# Predicted Effects of Mutations in a Minibinder Against a HicB-like Antitoxin

The target is the HicB-like antitoxin of toxin-antitoxin system domain-containing protein from Staphylococcus delphini.

Target sequence: MKYHFYAVLQQEGTDYNVYFPDLPGVITCGSDIEEAVFMAQDALKGHLFVMEDDNDAIPRPSKFQELMNNLDTNEQLQLVTVETYQ

Starting binder sequence: MSEWEELQRKAYRAFRRGNVEELEKVIKEIEKSGLDDYSKKLAIKITNMIKMLLKKILEEAKNQ

Predicted structure:
């Protein structure tokens, strides 16, 4: 399956915390934006794989506009695309 | 499946079960793992973030 979810990158000093508003518990971090995006892809893929394996309902991804209104000043959105099984 | 992937899956499943103690066990497994020092520190940081989120959720439900 191919998925598109927005991650929120929350700046904390020079580091970034990463969470997915639509997928509680999909959390990671990075020491810069590049690492944070890589870690976001890894975390999303791993958690979606578990959700598929456990036959859990996977929520519909929120749209950009729905998420922009809830961001703090230290936060930005990143669209993350991953593929689990074919 | 790599040791990193296995540990991350355990943490996610512990979160879904609402089990803070299970997350704490995952942290101990990371500490004893064959991962390199940087990977251990990162995995522990991530798992603690998941644990703190779960604790917050459980505390909020208790205070309803």
């Amino acid at each position: 399956m191919k998925y598109h979810f927005y991650a929120v990158l929350q700046q904390e000093g020079t580091d970034y915390n990463v969470y997915f508003p639509d997928l509680p518990g999909v959390i990671t971090c990075g020491s810069d934006i590049e690492e944070a995006v890589f870690m976001a892809q890894d975390a999303l893929k791993g958690h979606l794989f578990v959700m598929e394996d456990d036959n859990d309902a996977i929520p519909r991804p929120s749209k950009f506009q729905e998420l922009m209104n809830n961001l703090d000043t230290n936060e930005q959105l990143q669209l993350v695309t991953v593929e689990t099984y074919q | 499946m790599s040791e990193w992937e296995e540990l991350q899956r355990k943490a996610y499943r512990a979160f879904r079960r609402g089990n803070v103690e299970e997350l704490e066990k995952v942290i101990k497994e990371i500490e004893k793992s064959g991962l390199d020092d940087y990977s251990k520190k990162l995995a522990i940081k991530i798992t603690n973030m998941i644990k703190m989120l779960l604790k917050k959720i459980l505390e909020e439900a208790k205070n309803q």

All structures and binding effects described here are computed estimates, not measurements, and would need confirmation by experiment.

**Trial 1.** If Lys45Ser were made, binding of this binder to the target would probably be compromised. Residue 45 lies in the binder's third helix. In the starting design, which is the first running best, Lys45 forms a salt bridge with target Asp15 and rests against target Cys29. Ser45 keeps only a glancing contact with Cys29. Nearby, binder Met49 shifts away from target Asn17 and toward Thr28 and Cys29. The likely reason for the decline is that serine is short and uncharged, so it cannot replace lysine's attraction to an acidic residue. Lys45 stays.

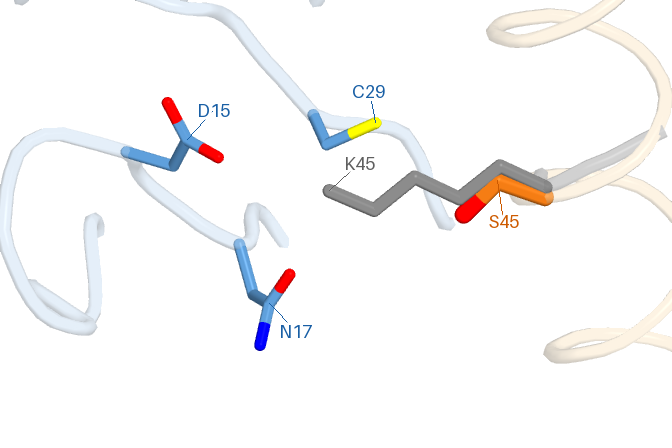
Close-up of Lys45Ser with target residues Asp15, Asn17 and Cys29; the old side chain is gray, the new one orange and the target's residues blue. These views use one predicted model apiece and draw its polar contacts as dashes; the description keeps to bonds found in a majority of the models.

**Trial 2.** Tyr12Phe and Leu53Gln, made together, are predicted to make the binder bind the target better. Position 12 is in the first helix, where Tyr12 sits against target His47; Phe12 covers both Gly46 and His47. Position 53 is in the third helix, where Leu53 lies on target Ile27. Gln53 keeps that contact and adds a hydrogen bond to the backbone of target Gly25. Some contacts disappear elsewhere: the hydrogen bonds from binder Trp4 to Asp42 and from binder Tyr38 to Glu35, and the packing of binder Leu42 on Met39. The gains at the two mutated positions may outweigh these losses, but the pair does not show which mutation matters more. Both are carried forward.

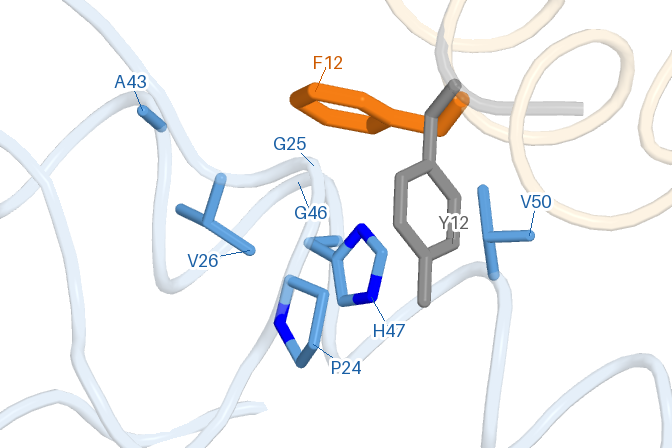
Close-up of Tyr12Phe with target residues Gly25, Ala43, Gly46 and His47 among those drawn.

**Trial 3.** The variant carrying Glu5Gln and Arg16Asn is likely to bind the target less avidly than the running best. Both positions are in the first helix. Glu5 has no steady target contact, and Gln5 only grazes target Asp42. Arg16 packs on target Asp56 and forms a salt bridge with it, whereas Asn16 makes only slight contact with His47, Val50 and Asp56. Binder Met49 also loses its packing on Asn17. The lost charge pairing at position 16 is a plausible cause, although this double change cannot assign the decline to either mutation. Neither is kept.

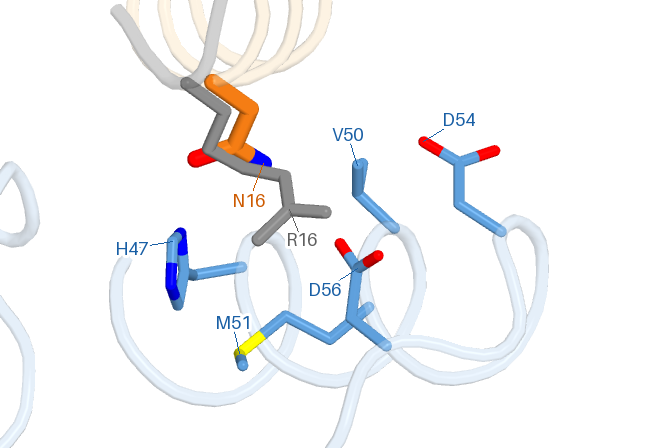
Close-up of Arg16Asn with target residues His47, Val50, Met51, Asp54 and Asp56.

**Trial 4.** If Arg16Asn were made alone, binding of this binder to the target would probably be compromised. The contact changes match those of the previous trial: the salt bridge to target Asp56 is lost, Asn16 touches His47, Val50 and Asp56 only lightly, and binder Met49 no longer packs on Asn17. Arg16Asn is therefore enough to produce a predicted loss without any change at position 5. Asparagine is polar but carries no charge, which probably makes it a poor substitute beside an aspartate. Arg16 remains in the running best.

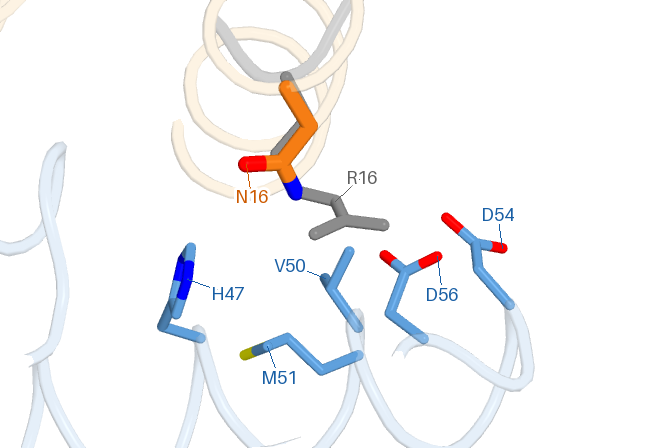
Close-up of Arg16Asn, made as a single mutation, with target residues His47, Val50, Met51, Asp54 and Asp56.

**Trial 5.** Leu42Met is predicted to make the binder bind the target no differently. Position 42 is in the third helix. Leu42 has light contact with target Cys29 and Met39; Met42 keeps only the light contact with Cys29. Elsewhere, binder Gln53 gains packing on target Pro24. Leucine and methionine are both hydrophobic and similar in size, so a small effect is reasonable where the original contact is already weak. The running best keeps Leu42.

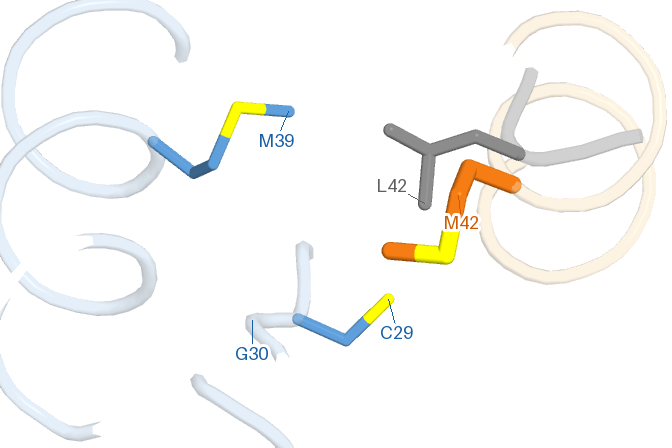
Close-up of Leu42Met with target residues Cys29, Gly30 and Met39.

**Trial 6.** The Glu21Lys variant is likely to bind the target about as well as the running best. Residue 21 is in the binder's second helix and has no steady target contact, either as glutamate or as lysine. The mutation reverses the side chain's charge, but no target residue is near enough to respond strongly, which probably explains the flat result. Glu21 is retained.

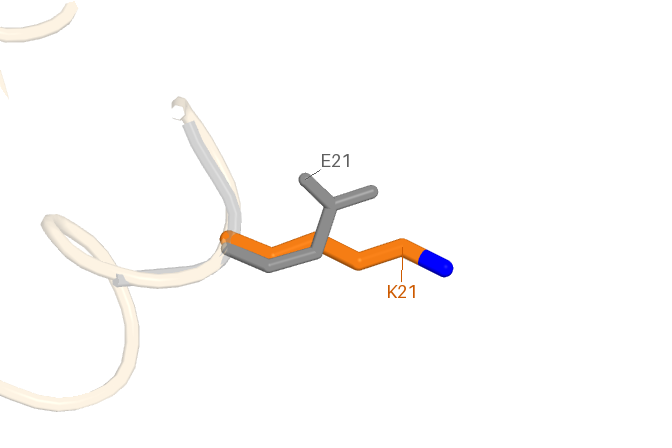
Close-up of Glu21Lys, with no target residue close enough to be drawn.

**Trial 7.** If Phe12Tyr and Met49Lys were made together, binding of this binder to the target would probably be compromised. Tyr12 packs on the same target residues as Phe12, namely Gly46 and His47. At position 49, in the third helix, Met49 packs on target Asn17 and Ile27. Lys49 still packs on Ile27 and forms a hydrogen bond with Asn17. That new bond does not bring a predicted gain. Placing a charged group beside hydrophobic Ile27 may be costly, but the restored tyrosine could also contribute, and the trial does not separate them. Phe12 and Met49 both stay.

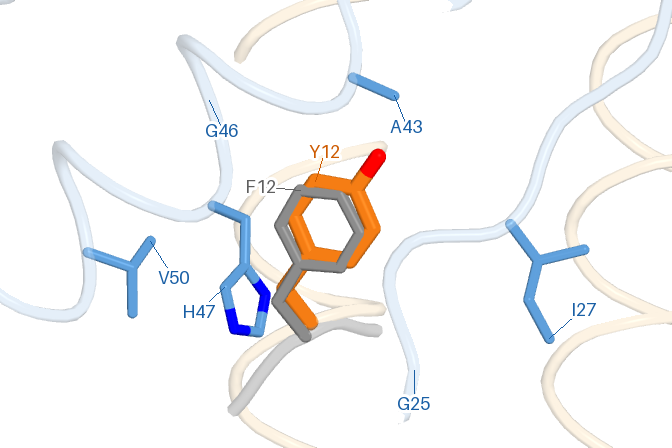
Close-up of Phe12Tyr with target residues Gly25, Ile27, Ala43, Gly46, His47 and Val50.

**Trial 8.** Gln53Leu is predicted to make the binder bind the target worse. This mutation restores the starting residue at position 53 while leaving Phe12 in place. Leu53 still packs on target Ile27 but gives up the hydrogen bond to the backbone of Gly25, and binder Met49 loses its contact with Asn17. Leucine has no polar group with which to replace that hydrogen bond, a likely reason for the decline. The result also supports Gln53 as a useful part of the earlier double mutation. Gln53 is kept.

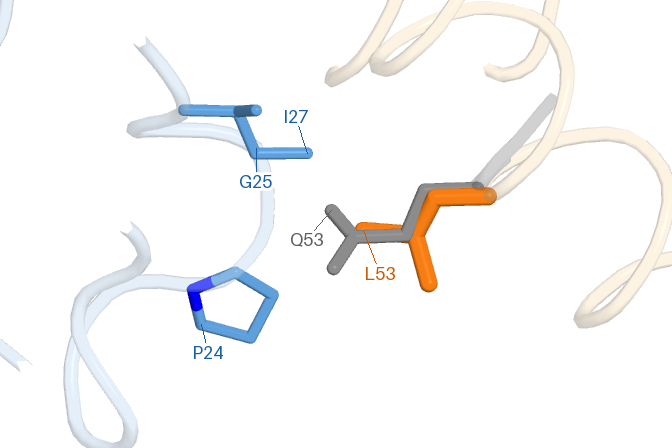
Close-up of Gln53Leu with target residues Pro24, Gly25 and Ile27.

**Trial 9.** The variant carrying Arg16Tyr and Tyr38Lys is likely to bind the target far less avidly than the running best. Tyr16 still packs on target Asp56 but no longer forms the salt bridge made by Arg16. At position 38, in the third helix, Tyr38 has only a light contact with target Glu35, and Lys38 has no steady contact. Loss of the positive charge at position 16 is a plausible contributor, but the two effects are not separated here. Arg16 and Tyr38 remain.

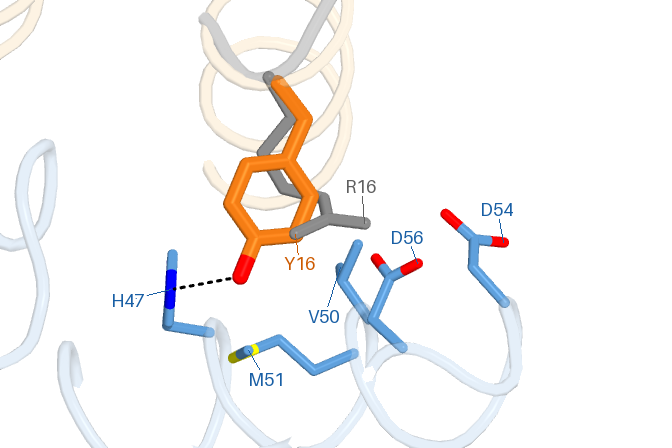
Close-up of Arg16Tyr with target residues His47, Val50, Met51, Asp54 and Asp56.

**Trial 10.** If Phe15Trp and Arg16Glu were made together, binding of this binder to the target would probably be severely compromised. Trp15, in the first helix, packs on target Pro24 and Gly25 just as Phe15 does. Glu16, however, replaces a salt bridge to Asp56 with a negative charge close to both Asp54 and Asp56. Binder Tyr38 gains a hydrogen bond to Glu35 and Leu42 gains packing on Met39, while Gln53 loses its hydrogen bond to the Gly25 backbone. Repulsion between like charges is a likely contributor, though the tryptophan's share is unknown. Neither mutation is carried forward.

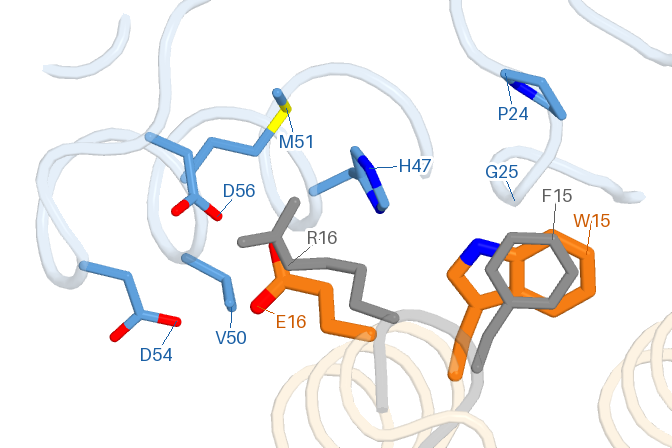
Close-up of Phe15Trp and Arg16Glu with target residues Pro24, Gly25, Asp54 and Asp56 among those drawn.

**Trial 11.** Met49Glu is predicted to make the binder bind the target far worse. Met49 packs on target Asn17 and Ile27, whereas Glu49 keeps only Ile27. Several contacts appear elsewhere: binder Arg16 on Met51, Leu42 on Cys29 and Gln53 on Pro24. Binder Lys45 loses its packing on Cys29. The new contacts evidently do not offset the change in the prediction. A negatively charged side chain is probably poorly suited to a place where methionine rests against hydrophobic isoleucine. Met49 stays.

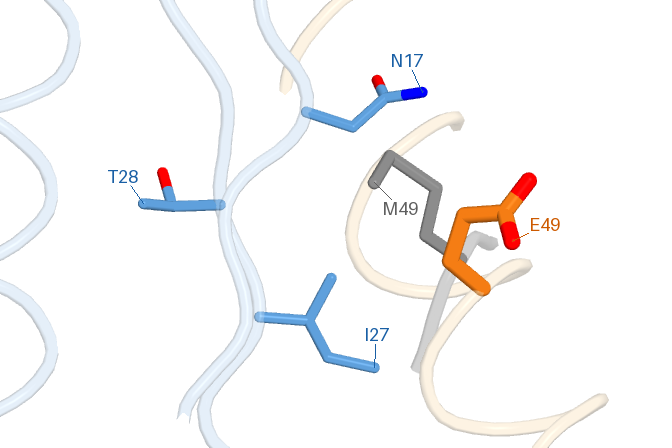
Close-up of Met49Glu with target residues Asn17, Ile27 and Thr28.

**Trial 12.** The Arg16Tyr variant is likely to bind the target far less avidly than the running best. Without any change at position 38, Tyr16 loses both the packing and the salt bridge with target Asp56, and only grazes His47 and Met51. Binder Arg13 also loses its salt bridge with Asp53. Tyrosine offers an aromatic ring but no positive charge to pair with the acidic residues here, a likely reason for the large decline. This single mutation suffices for a large predicted loss, so the earlier pair needs no contribution from Tyr38Lys to explain its result. Arg16 is retained.

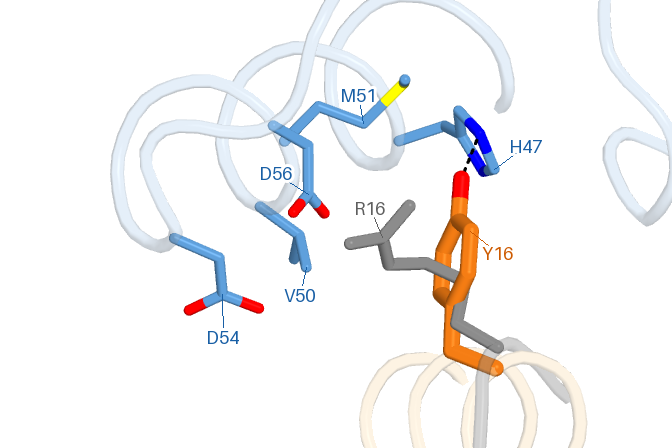
Close-up of Arg16Tyr, made as a single mutation, with target residues His47, Val50, Met51, Asp54 and Asp56.

**Trial 13.** If Gln8Met were made, binding of this binder to the target would probably be improved. Position 8 is in the first helix. Gln8 lightly touches target Asp42 and Ala43, while Met8 lightly touches His47 instead. The clearer gains are elsewhere: binder Trp4 and Tyr38 form hydrogen bonds with Asp42 and Glu35, respectively, and Arg16 packs on Asp54. The direct contacts of residue 8 do not explain the improvement, and how this mutation might favor the distant contacts is not evident. Met8 joins the running best.

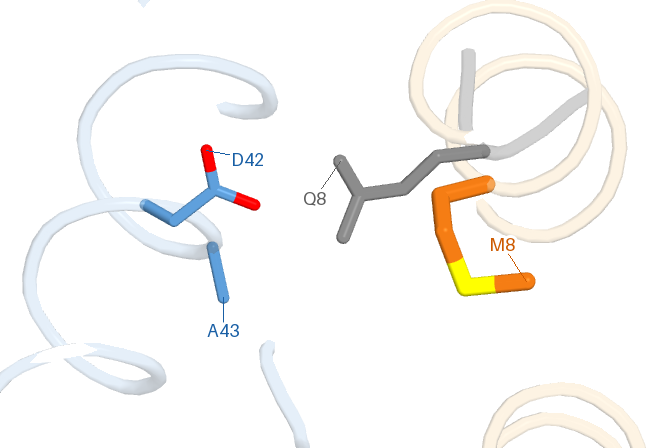
Close-up of Gln8Met with target residues Asp42 and Ala43.

**Trial 14.** Leu42Met, now made alongside Met8, is predicted to make the binder bind the target better. Leu42 packs on target Cys29 in this running best, and Met42 packs on Met39 instead. Methionine's flexible hydrophobic side chain may suit that neighbor. The same mutation was predicted to be neutral before Met8 was present, so its value may depend on the surrounding design; the contacts do not settle why. Met42 is carried forward.

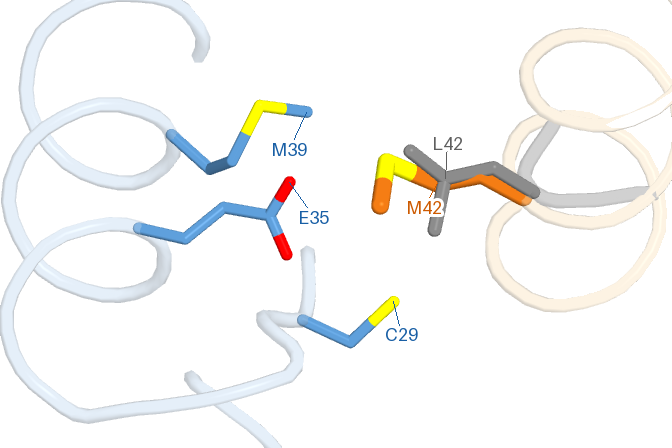
Close-up of Leu42Met in the Met8 background with target residues Cys29, Glu35 and Met39.

**Trial 15.** The Phe15Pro variant is likely to bind the target far less avidly than the running best. Phe15 packs on target Pro24 and Gly25. For Pro15, the modelled placement is too uncertain to support any description of its contacts. Proline lacks phenylalanine's aromatic ring and tends to disrupt helices, so it may harm both the contact surface and the first helix that carries it. Phe15 stays.

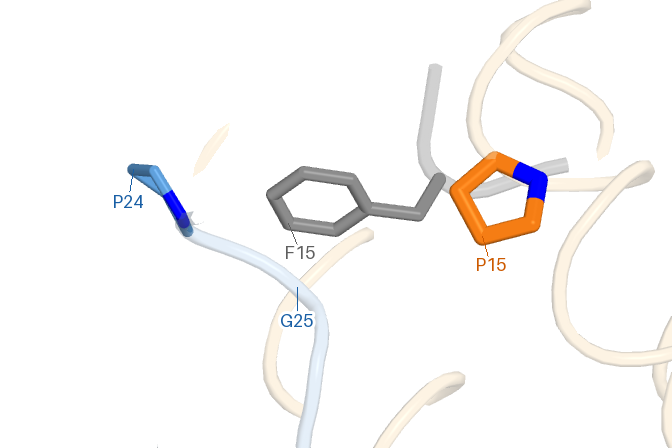
Close-up of Phe15Pro with target residues Pro24 and Gly25.

**Trial 16.** If Phe12Lys and Ile46Thr were made together, binding of this binder to the target would probably be severely compromised. Phe12 now packs on target Gly25, Val26, His47, Val50 and Met51; Lys12 packs on Ala43, Gly46 and His47. At position 46, in the third helix, Ile46 packs on Thr28 and Cys29, while Thr46 only brushes Ile27, Thr28 and Cys29. Binder Met42 gains Cys29, and Arg9 loses Val50. Reduced hydrophobic contact at both positions is a plausible cause, with the shares unresolved. Neither mutation is kept.

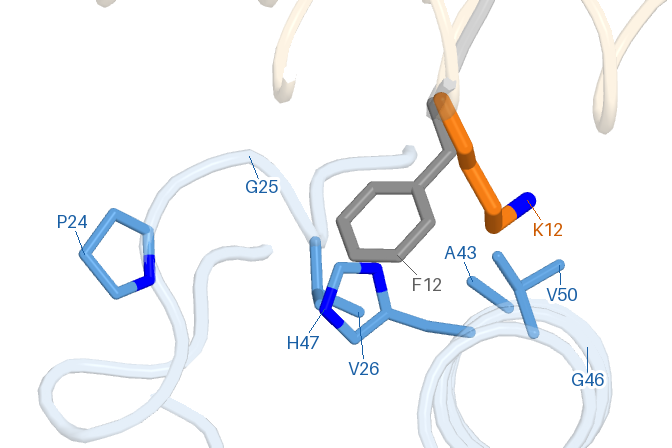
Close-up of Phe12Lys with target residues Val26, Ala43, Gly46, His47 and Val50 among those drawn.

**Trial 17.** Arg9Lys and Ile46Arg, made together, are predicted to make the binder bind the target better. Lys9, in the first helix, packs on target Phe49 and Val50 as Arg9 does. Arg46 keeps packing on Thr28, gives up Cys29 and reaches Ala43. It also hydrogen-bonds to Thr28 and to the backbone of Met39, and forms a salt bridge with Asp42. Binder Trp4 gains packing on Asp42, and Phe12 moves from Gly25 and Val26 toward Ala43 and Gly46. Arginine's charge and polar reach probably help at position 46, but the pair does not isolate its effect. Both mutations are carried forward.

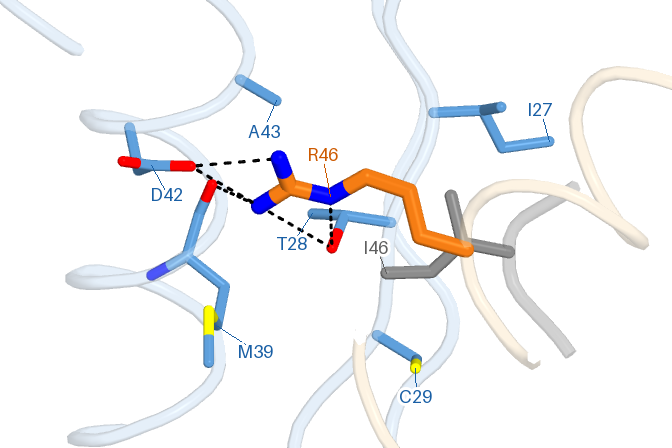
Close-up of Ile46Arg with target residues Thr28, Cys29, Met39, Asp42 and Ala43 among those drawn.

The last running best is the overall best design. It carries Gln8Met, Arg9Lys, Tyr12Phe, Leu42Met, Ile46Arg and Leu53Gln, and is predicted to bind far better than the starting design.

Final binder sequence: MSEWEELMKKAFRAFRRGNVEELEKVIKEIEKSGLDDYSKKMAIKRTNMIKMQLKKILEEAKNQ

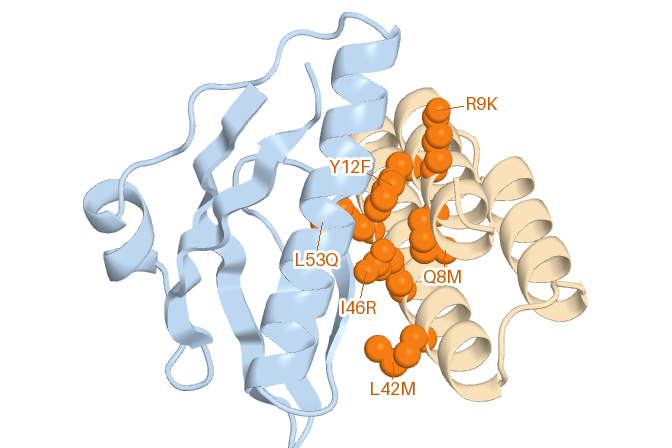
The whole final complex, with the target pale blue, the binder pale orange and the side chains that differ from the start shown as orange spheres.

**What this target wants from a binder.** The predictions favor a positively charged residue at binder position 16, facing target Asp56. Arginine outperforms asparagine and tyrosine in single mutations, and glutamate fares badly in a pair. Lysine is favored over serine at position 45, although its packing on Cys29 persists in the final model while the salt bridge to Asp15 does not. At position 46, arginine gains polar and charged partners around Thr28, Met39 and Asp42, but its benefit was seen only together with Arg9Lys.

Hydrophobic contacts matter alongside these charges. Methionine is favored at position 49, near Ile27; glutamate there is strongly unfavorable, and lysine appears in a pair that loses. Phenylalanine at position 15 suits Pro24 and Gly25, while proline should be avoided and tryptophan remains unresolved. Phenylalanine at position 12 belongs to the best design, but every change there came with another, so its advantage over tyrosine is uncertain. Methionine at position 42 helps only in the later background, and methionine at position 8 helps for reasons the contacts leave unclear.

Position 53 favors glutamine, which can hydrogen-bond to the Gly25 backbone, over leucine. Position 21 lies away from the interface and tolerates a charge reversal. Overall, the predictions favor keeping positive charge near the target's acidic residues and hydrophobic side chains against its less polar surface, and avoiding negative charge at positions 16 and 49.